User: The target is DNA-directed RNA polymerase subunit Rpo4 from Candidatus Aenigmatarchaeota archaeon, and the binder is a nanobody. Residues are numbered sequentially along each chain.

Target sequence: MEIINEQPITFAEAKEIMEKRSKKSRNLAYEQNNALEHLSKFTKLSAKDVLKLKEELSKIQKLKAEHIVQICNLLPTTKDELRAILYKDYTLFEDSELNTVLEAVKKFL

Starting nanobody: QVQLVESGGALVQPGGSLRLSCAASGFTLSNAVIRWYRQAPGKEREWVAGMDVGYGVISYEDSVKGRFTISRDDARNTVYLQMNSLKPEDTAVYYCNVRSDGSYWGQGTQVTVSS

A model of the two together, with the target as the first chain:
């Protein structure tokens, strides 16, 4: 069995994909409309702004792709919120690195 | 006033074991993040192991997994690093770090692994 590379996607990116489908088809299924409504409740940033934040966060080598997606989705503003996201990897990060992440997020709030 | 004092560093032969202690005073460890670092001569200080007491999570750097064990004794307000199967590459000054309302460091304890 061959494993294909999987990359996580943020809520904002998923929302943009579904909105493009909505523009191409005026007859969205009831389930698709429900999913779009739920994504709209959880997305605080546009897909464009999320991509900018992802680019800044990718410069921080200790962050894994799954960390970056969760940071973009949850927009942590405190070390405690970031601690919950980083979980097992939290003890690896220096205070200055944690502050860099939090300051990057704050630029988009 | 927060203080951390490491002890237990020694000269030991390859394959030997040591237990390092980090005694904390001026605060309790109950919700702290505890880390062990080491610094070999001419090298940058590197992370070795960490314990997030609040979440109950322990992590190790790959080169020490299975050989080093971090633990704590709440009654003595002390953190331990048990080091087994020591190698010459483990020679360094070992530092305890605690992150709570601030970040605190001890003075370090020397571990030398040599025949």
């Amino acid at each position: 069995m061959e494993i294909i590379n999987e990359q996580p996607i943020t809520f904002a990116e998923a929302k943009e994909i579904m909105e493009k489908r909505s523009k191409k088809s005026r007859n969205l299924a009831y389930e698709q409309n429900n999913a779009l409504e739920h994504l709209s409740k959880f997305t605080k940033l546009s897909a464009k702004d999320v991509l900018k934040l992802k680019e800044e966060l990718s410069k921080i080598q200790k962050l894994k792709a799954e960390h970056i997606v969760q940071i973009c989705n949850l927009l942590p503003t405190t070390k405690d919120e970031l601690r919950a996201i980083l979980y097992k990897d939290y003890t690896l990060f220096e205070d200055s690195e944690l502050n860099t992440v939090l300051e990057a997020v704050k630029k988009f709030l | 006033q927060v203080q951390l004092v490491e002890s237990g560093g020694a000269l030991v032969q390859p394959g030997g074991s040591l237990r390092l202690s980090c005694a904390a005073s001026g605060f309790t460890l109950s919700n702290a993040v505890i880390r062990w670092y080491r610094q070999a001569p001419g090298k940058e200080r590197e992370w070795v192991a960490g314990m997030d007491v609040g979440y109950g999570v322990i992590s190790y750097e790959d080169s020490v997994k299975g050989r080093f064990t971090i633990s704590r004794d709440d009654a003595r307000n002390t953190v331990y690093l048990q080091m087994n199967s020591l190698k010459p590459e483990d020679t360094a000054v070992y530092y305890c770090n605690v992150r709570s309302d601030g970040s605190y460091w001890g003075q370090g304890t020397q571990v030398t692994v040599s025949s």

Every structure and effect discussed here is computed, not measured: each verdict rests on how a structure prediction model scores the interface. The first variant carries R35T, in CDR1. How does it compare with the start?

Advisor: R35T is more likely to bind, by the model, and becomes the working design. In the start, R35 hydrogen-bonds to the backbone of target T91 and F93 and forms a salt bridge with target E94. T35 only grazes T91. Elsewhere, binder R45 picks up a salt bridge with E94, the N31 backbone bonds to target R83 and S103 meets D95, while Y37 loses its bond to E94 and R99 its salt bridge with D95. That is a trade of contacts, and it doesn't clearly explain the gain.

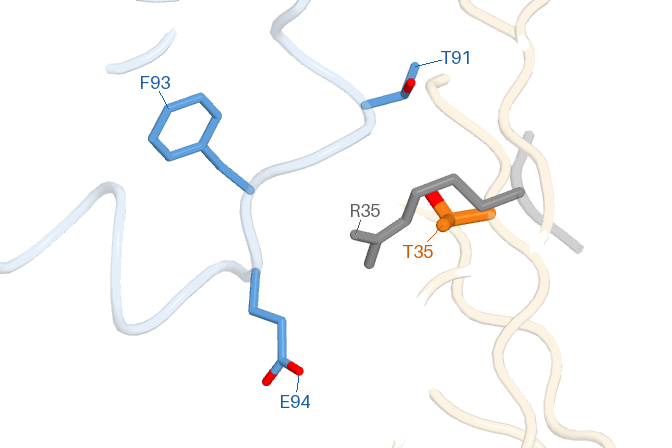
R35T, with the old side chain in gray, the new one in orange and target residues T91, F93 and E94 in blue. In every panel, a dashed line is a polar contact in that particular model; the description keeps to bonds found in a majority of the models.

User: Next, G54L in CDR2 with R99E and S103N in CDR3?

Advisor: This variant is far less likely to bind, by the model, so the working design stays. There, G54 sits lightly by target R83, R99 hydrogen-bonds to the backbone of F93, and S103 rests against D95. The model finds no dependable placement for the variant, so its new contacts are unknown. R99E swaps a positive charge for a negative one near the target's E94 and D95, which may repel it, but three substitutions came together and the blame can't be assigned.

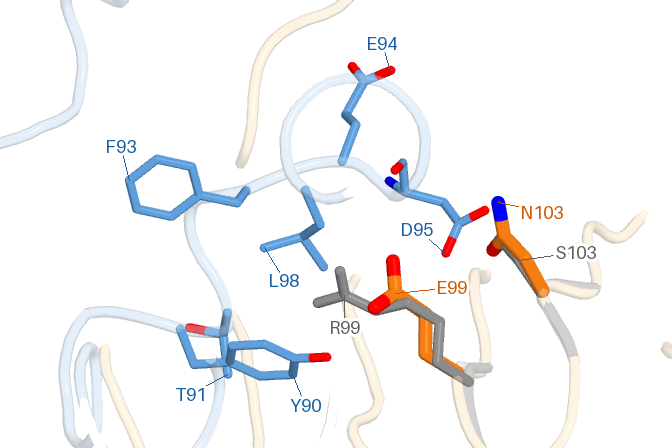
R99E and S103N laid onto the earlier design's pose, near target residues Y90, F93, E94 and D95.

User: What about T35S, V57L and S103H together?

Advisor: By the model, the trio is far less likely to bind than the working design, which is kept. V57, in CDR2, packs against target Y87 and K88; T35 touches T91 slightly and S103 lies on D95. None of these contacts can be traced in the variant, whose pose is unreliable. Leucine is bulkier than valine and may fit less well at 57, though either of the other changes could be responsible.

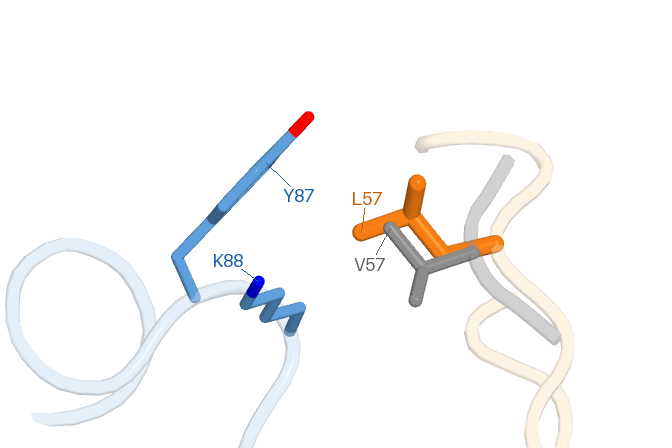
V57L laid onto the earlier design's pose, near target residues Y87 and K88.

User: And V33R, D52F and G54M?

Advisor: Far less likely to bind, according to the model; nothing is carried forward. V33, in CDR1, packs on target Y90 and T91, while D52, in CDR2, holds a salt bridge with target R83. Phenylalanine has no charge to offer R83, so losing that pairing is a plausible part of the drop. The variant has no trustworthy pose, and the effects of R33 and M54 can't be separated from it.

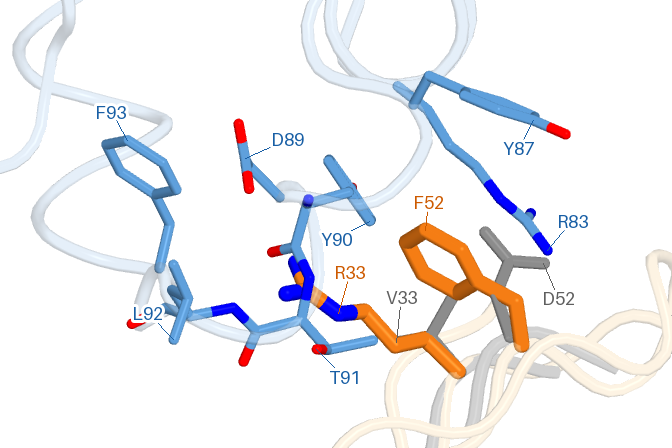
V33R and D52F laid onto the earlier design's pose, near target residues R83, Y90 and T91.

User: Now D52Y, Y55F and R99I?

Advisor: The model again rates the variant far less likely to bind, and the working design stands. D52 pairs with target R83, Y55 packs across R83, A84 and Y87, and R99 bonds to the backbone of F93. Y52 and I99 both give up a charge, and F55 keeps the ring but loses the hydroxyl. The lost charges may matter most, but the grouping leaves that open, and the prediction is too uncertain to show replacement contacts.

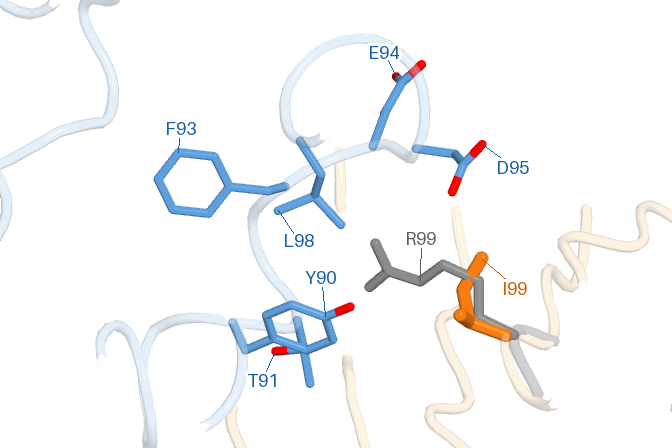
R99I laid onto the earlier design's pose, near target residues Y90, F93, E94 and D95.

User: How does N31E, T35Y and V57Y fare?

Advisor: It is far less likely to bind, by the model, and is dropped. In the working design the backbone of N31 bonds to target R83, T35 has slight contact with T91, and V57 packs on Y87 and K88. Tyrosine is much larger than either threonine or valine, so crowding at 35 or 57 is a reasonable guess. With no settled pose, it remains a guess.

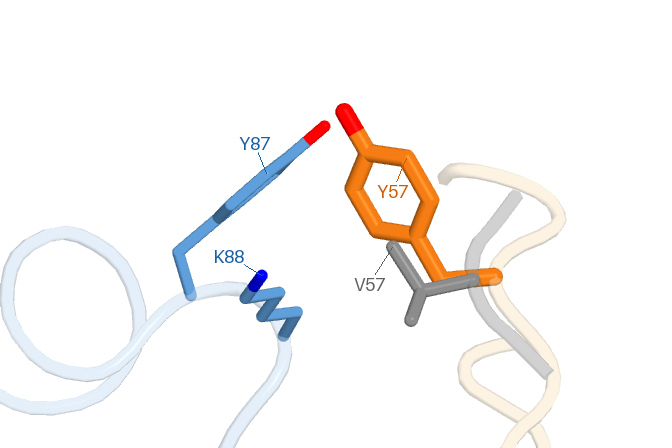
V57Y laid onto the earlier design's pose, near target residues Y87 and K88.

User: What does S103N do alone?

Advisor: Alone, this substitution makes the working design far less likely to bind, by the model, so S103 stays. The serine packs on target D95. Asparagine is also polar and uncharged, only somewhat larger, and the contacts don't explain why so modest a change costs so much. The result does show that S103N could by itself account for a large drop in the earlier trio that included it.

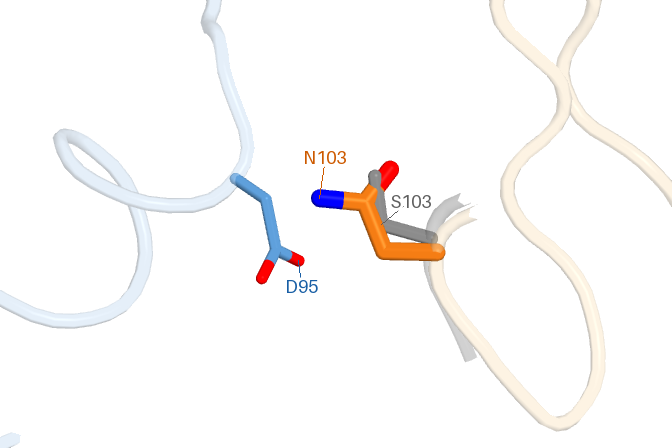
S103N laid onto the earlier design's pose, near target residue D95.

User: And A32R, D52Y and S103N?

Advisor: Far less likely to bind, the model says, and the working design is unchanged. A32, in CDR1, lies close to target R83, which D52 also engages through its salt bridge. R32 would add a positive charge near R83 while Y52 removes the negative one, probably a poor match. Still, S103N is costly alone in this same background, so the other two can't be judged here.

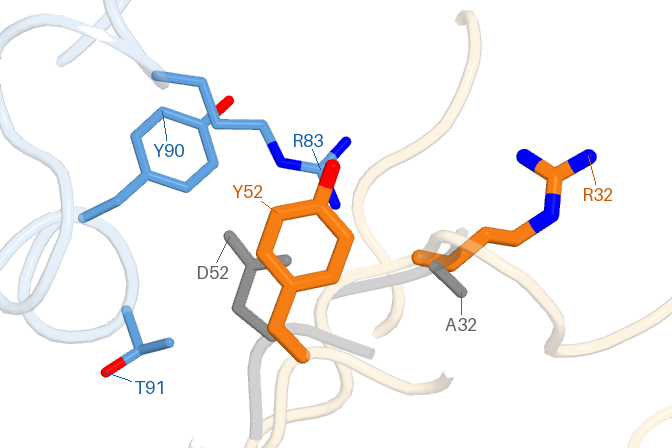
A32R and D52Y laid onto the earlier design's pose, near target residues R83, Y90 and T91.

User: What if R99E is made alone?

Advisor: By the model, R99E alone leaves the design far less likely to bind, and R99 is retained. The arginine's bond to the backbone of F93 is the contact at stake; what E99 does instead isn't resolved. A negative charge near E94 and D95 may be unwelcome in this background, where residue 35 is a neutral threonine.

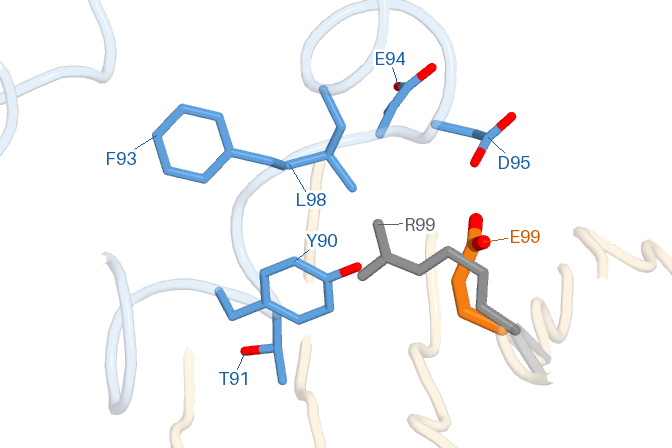
R99E laid onto the earlier design's pose, near target residues Y90, F93, E94 and D95.

User: Y55Q, also a single substitution?

Advisor: The variant is far less likely to bind, by the model, so Y55 remains. This tyrosine packs on target R83, A84 and Y87. Glutamine is polar but has no aromatic ring, and losing that broad packing surface probably accounts for much of the effect. Here no other change shares the blame.

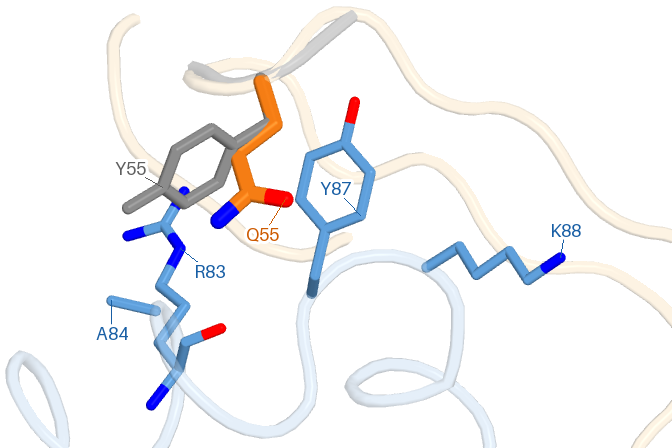
Y55Q laid onto the earlier design's pose, near target residues R83, A84, Y87 and K88.

User: How about D52G, G54A and S59K, all in CDR2?

Advisor: The model makes this one far less likely to bind, and it isn't kept. D52 has its salt bridge with target R83, G54 sits nearby, and S59 hydrogen-bonds to T91. Glycine leaves R83 without its partner, a likely weakness. K59 also brings a positive charge close to target K88, however, and the three changes can't be told apart.

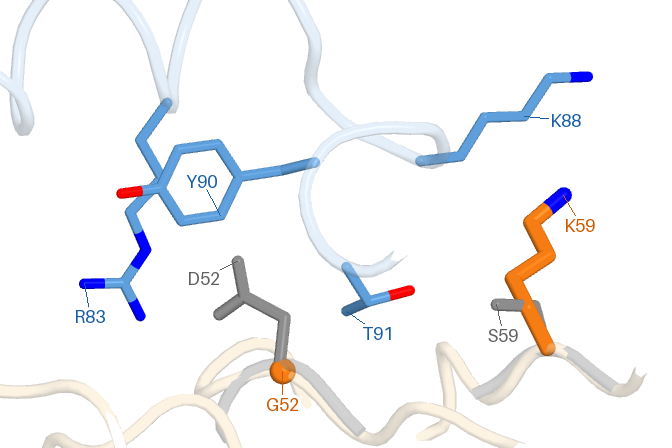
D52G and S59K laid onto the earlier design's pose, near target residues R83, K88, Y90 and T91.

User: And R99I without companions?

Advisor: Far less likely to bind, by the model, so R99 stays in the working design. Isoleucine can't hydrogen-bond through its side chain, so the link to the backbone of F93 has no replacement, which may be the reason. The pose is too uncertain to confirm it.

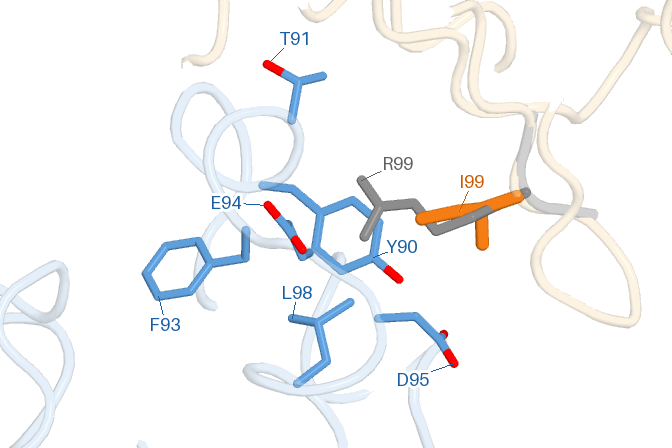
R99I laid onto the earlier design's pose, near target residues Y90, F93, E94 and D95.

User: Now T35R, G56D and R99E?

Advisor: This variant is far more likely to bind, by the model, and becomes the working design. R35 regains its hydrogen bonds to the backbone of target T91 and F93 and packs on T91. E99 now hydrogen-bonds to and packs on Y90. D56 has no steady target contact. R99E is costly beside T35, so its context evidently matters; the positive charge of R35 may offset the new negative one. The gain belongs to the set, since no variant separates T35R from G56D.

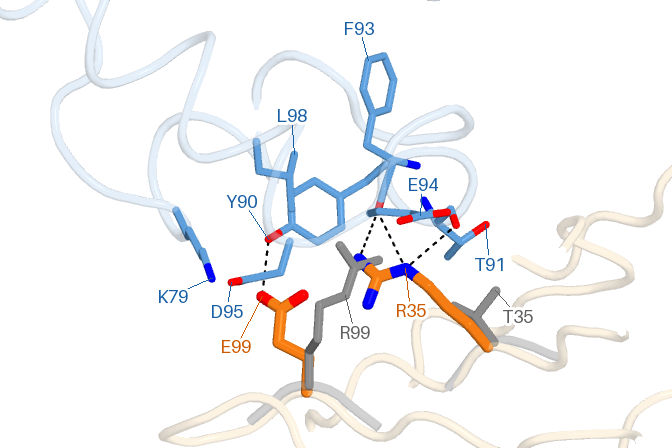
T35R and R99E, near target residues Y90, T91, F93, E94 and D95.

User: On that background, N31D, G54R and S103N?

Advisor: More likely to bind, the model predicts, and all three are carried forward. R54 gains a salt bridge with target D80 and packs on R83, despite the like charge there. D31 keeps the backbone bond to R83, and N103 packs on D95 as S103 did. The new salt bridge is the clearest candidate for the gain, though it isn't isolated. S103N, so costly earlier, is tolerated in this company.

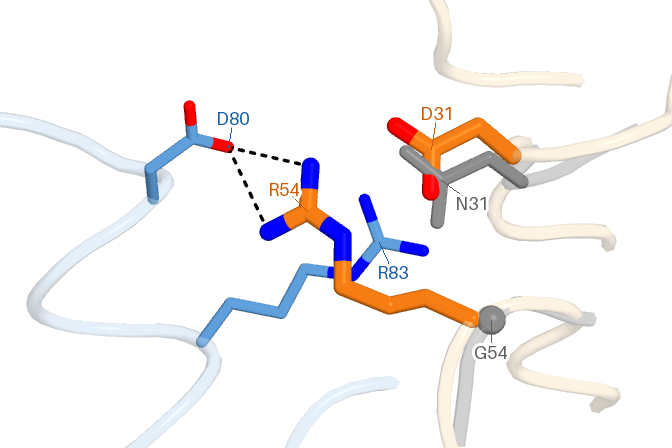
N31D and G54R, near target residues D80 and R83.

User: What do V53I, R54D and S59R do to it?

Advisor: They make it less likely to bind, by the model, so the working design is kept. D54 trades the salt bridge with target D80 for one with R83, and R59 gains a salt bridge with D89 and a hydrogen bond to the backbone of K88. I53 loses V53's light touch on R83. On paper that looks like a fair exchange, so the contacts don't account for the decline. Extra salt bridges don't guarantee a better prediction.

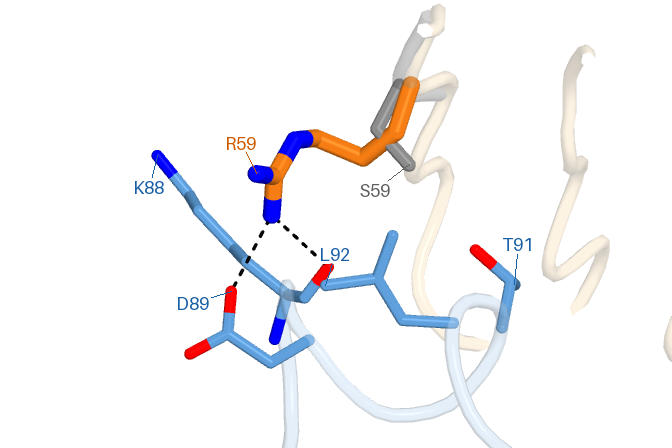
S59R, near target residues K88, D89, T91 and L92.

User: And I34L in CDR1?

Advisor: I34L is about as likely to bind as the working design, by the model, and isn't adopted. I34 has only a faint contact with target T91, and L34 has no steady one. The two side chains are similar in size and both greasy, which fits the lack of change.

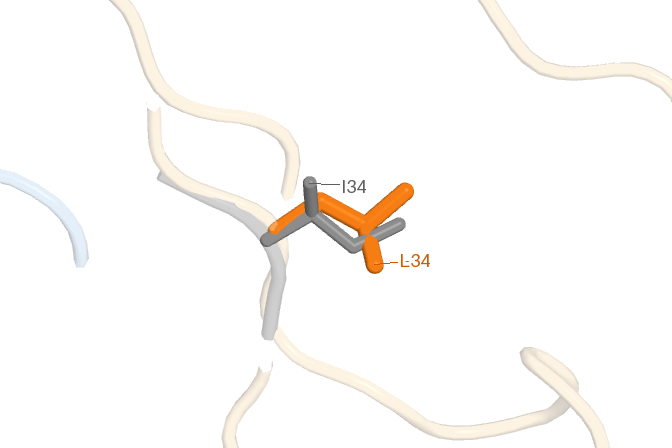
I34L, with no target residue close enough to be drawn.

User: R35V, R54K and S59Q?

Advisor: That variant is far less likely to bind, by the model, and the working design stands. R35 bonds to the backbone of T91 and F93, R54 pairs with D80, and S59 lightly touches K88 and T91. Valine can't replace R35's hydrogen bonds, a likely cause, whereas K54 at least keeps the positive charge. The combination leaves the shares unsettled, and no reliable pose emerges.

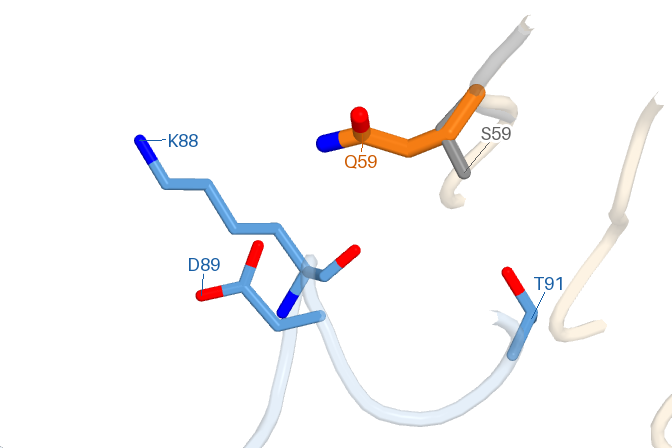
S59Q laid onto the earlier design's pose, near target residues K88, D89 and T91.

User: Which design is best overall, then?

Advisor: The one carrying N31D, G54R, G56D, R99E and S103N relative to the start, with R35 back as it began. The model rates it far more likely to bind than the starting nanobody.

Final nanobody: QVQLVESGGALVQPGGSLRLSCAASGFTLSDAVIRWYRQAPGKEREWVAGMDVRYDVISYEDSVKGRFTISRDDARNTVYLQMNSLKPEDTAVYYCNVESDGNYWGQGTQVTVSS

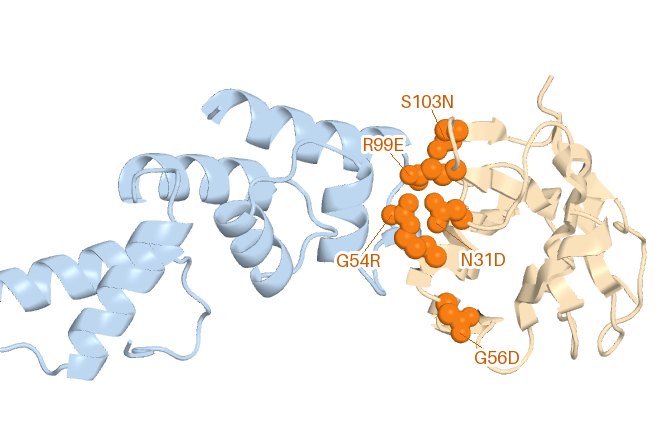
The whole final complex, with the target in pale blue, the binder in pale orange and the side chains that differ from the start as orange spheres.

User: What does this target want from a binder?

Advisor: The predictions favor matching charges around target R83 and D80: an acid at 52 for R83, and an arginine at 54 reaching D80. Every variant that loses D52 falls sharply, though always with other changes. Position 55 wants an aromatic ring over R83, A84 and Y87; Y55Q alone is costly, while Y55F was only seen in company. At 57, a compact valine suits Y87 and K88, and larger replacements appear only in failing groups.

Around target T91 and F93, R35 and W47 supply hydrogen bonds to the backbone, and W47 also packs on T91 and L92; W47 was never varied. Residues 35 and 99 are best chosen together: T35 is predicted to work with R99, and R35 works better with E99, in a set that includes G56D. E99 beside T35, or isoleucine at 99, is best avoided. N103 is likewise favored only in the later background. So a substitution that fails in one design may deserve another look once its neighbors change.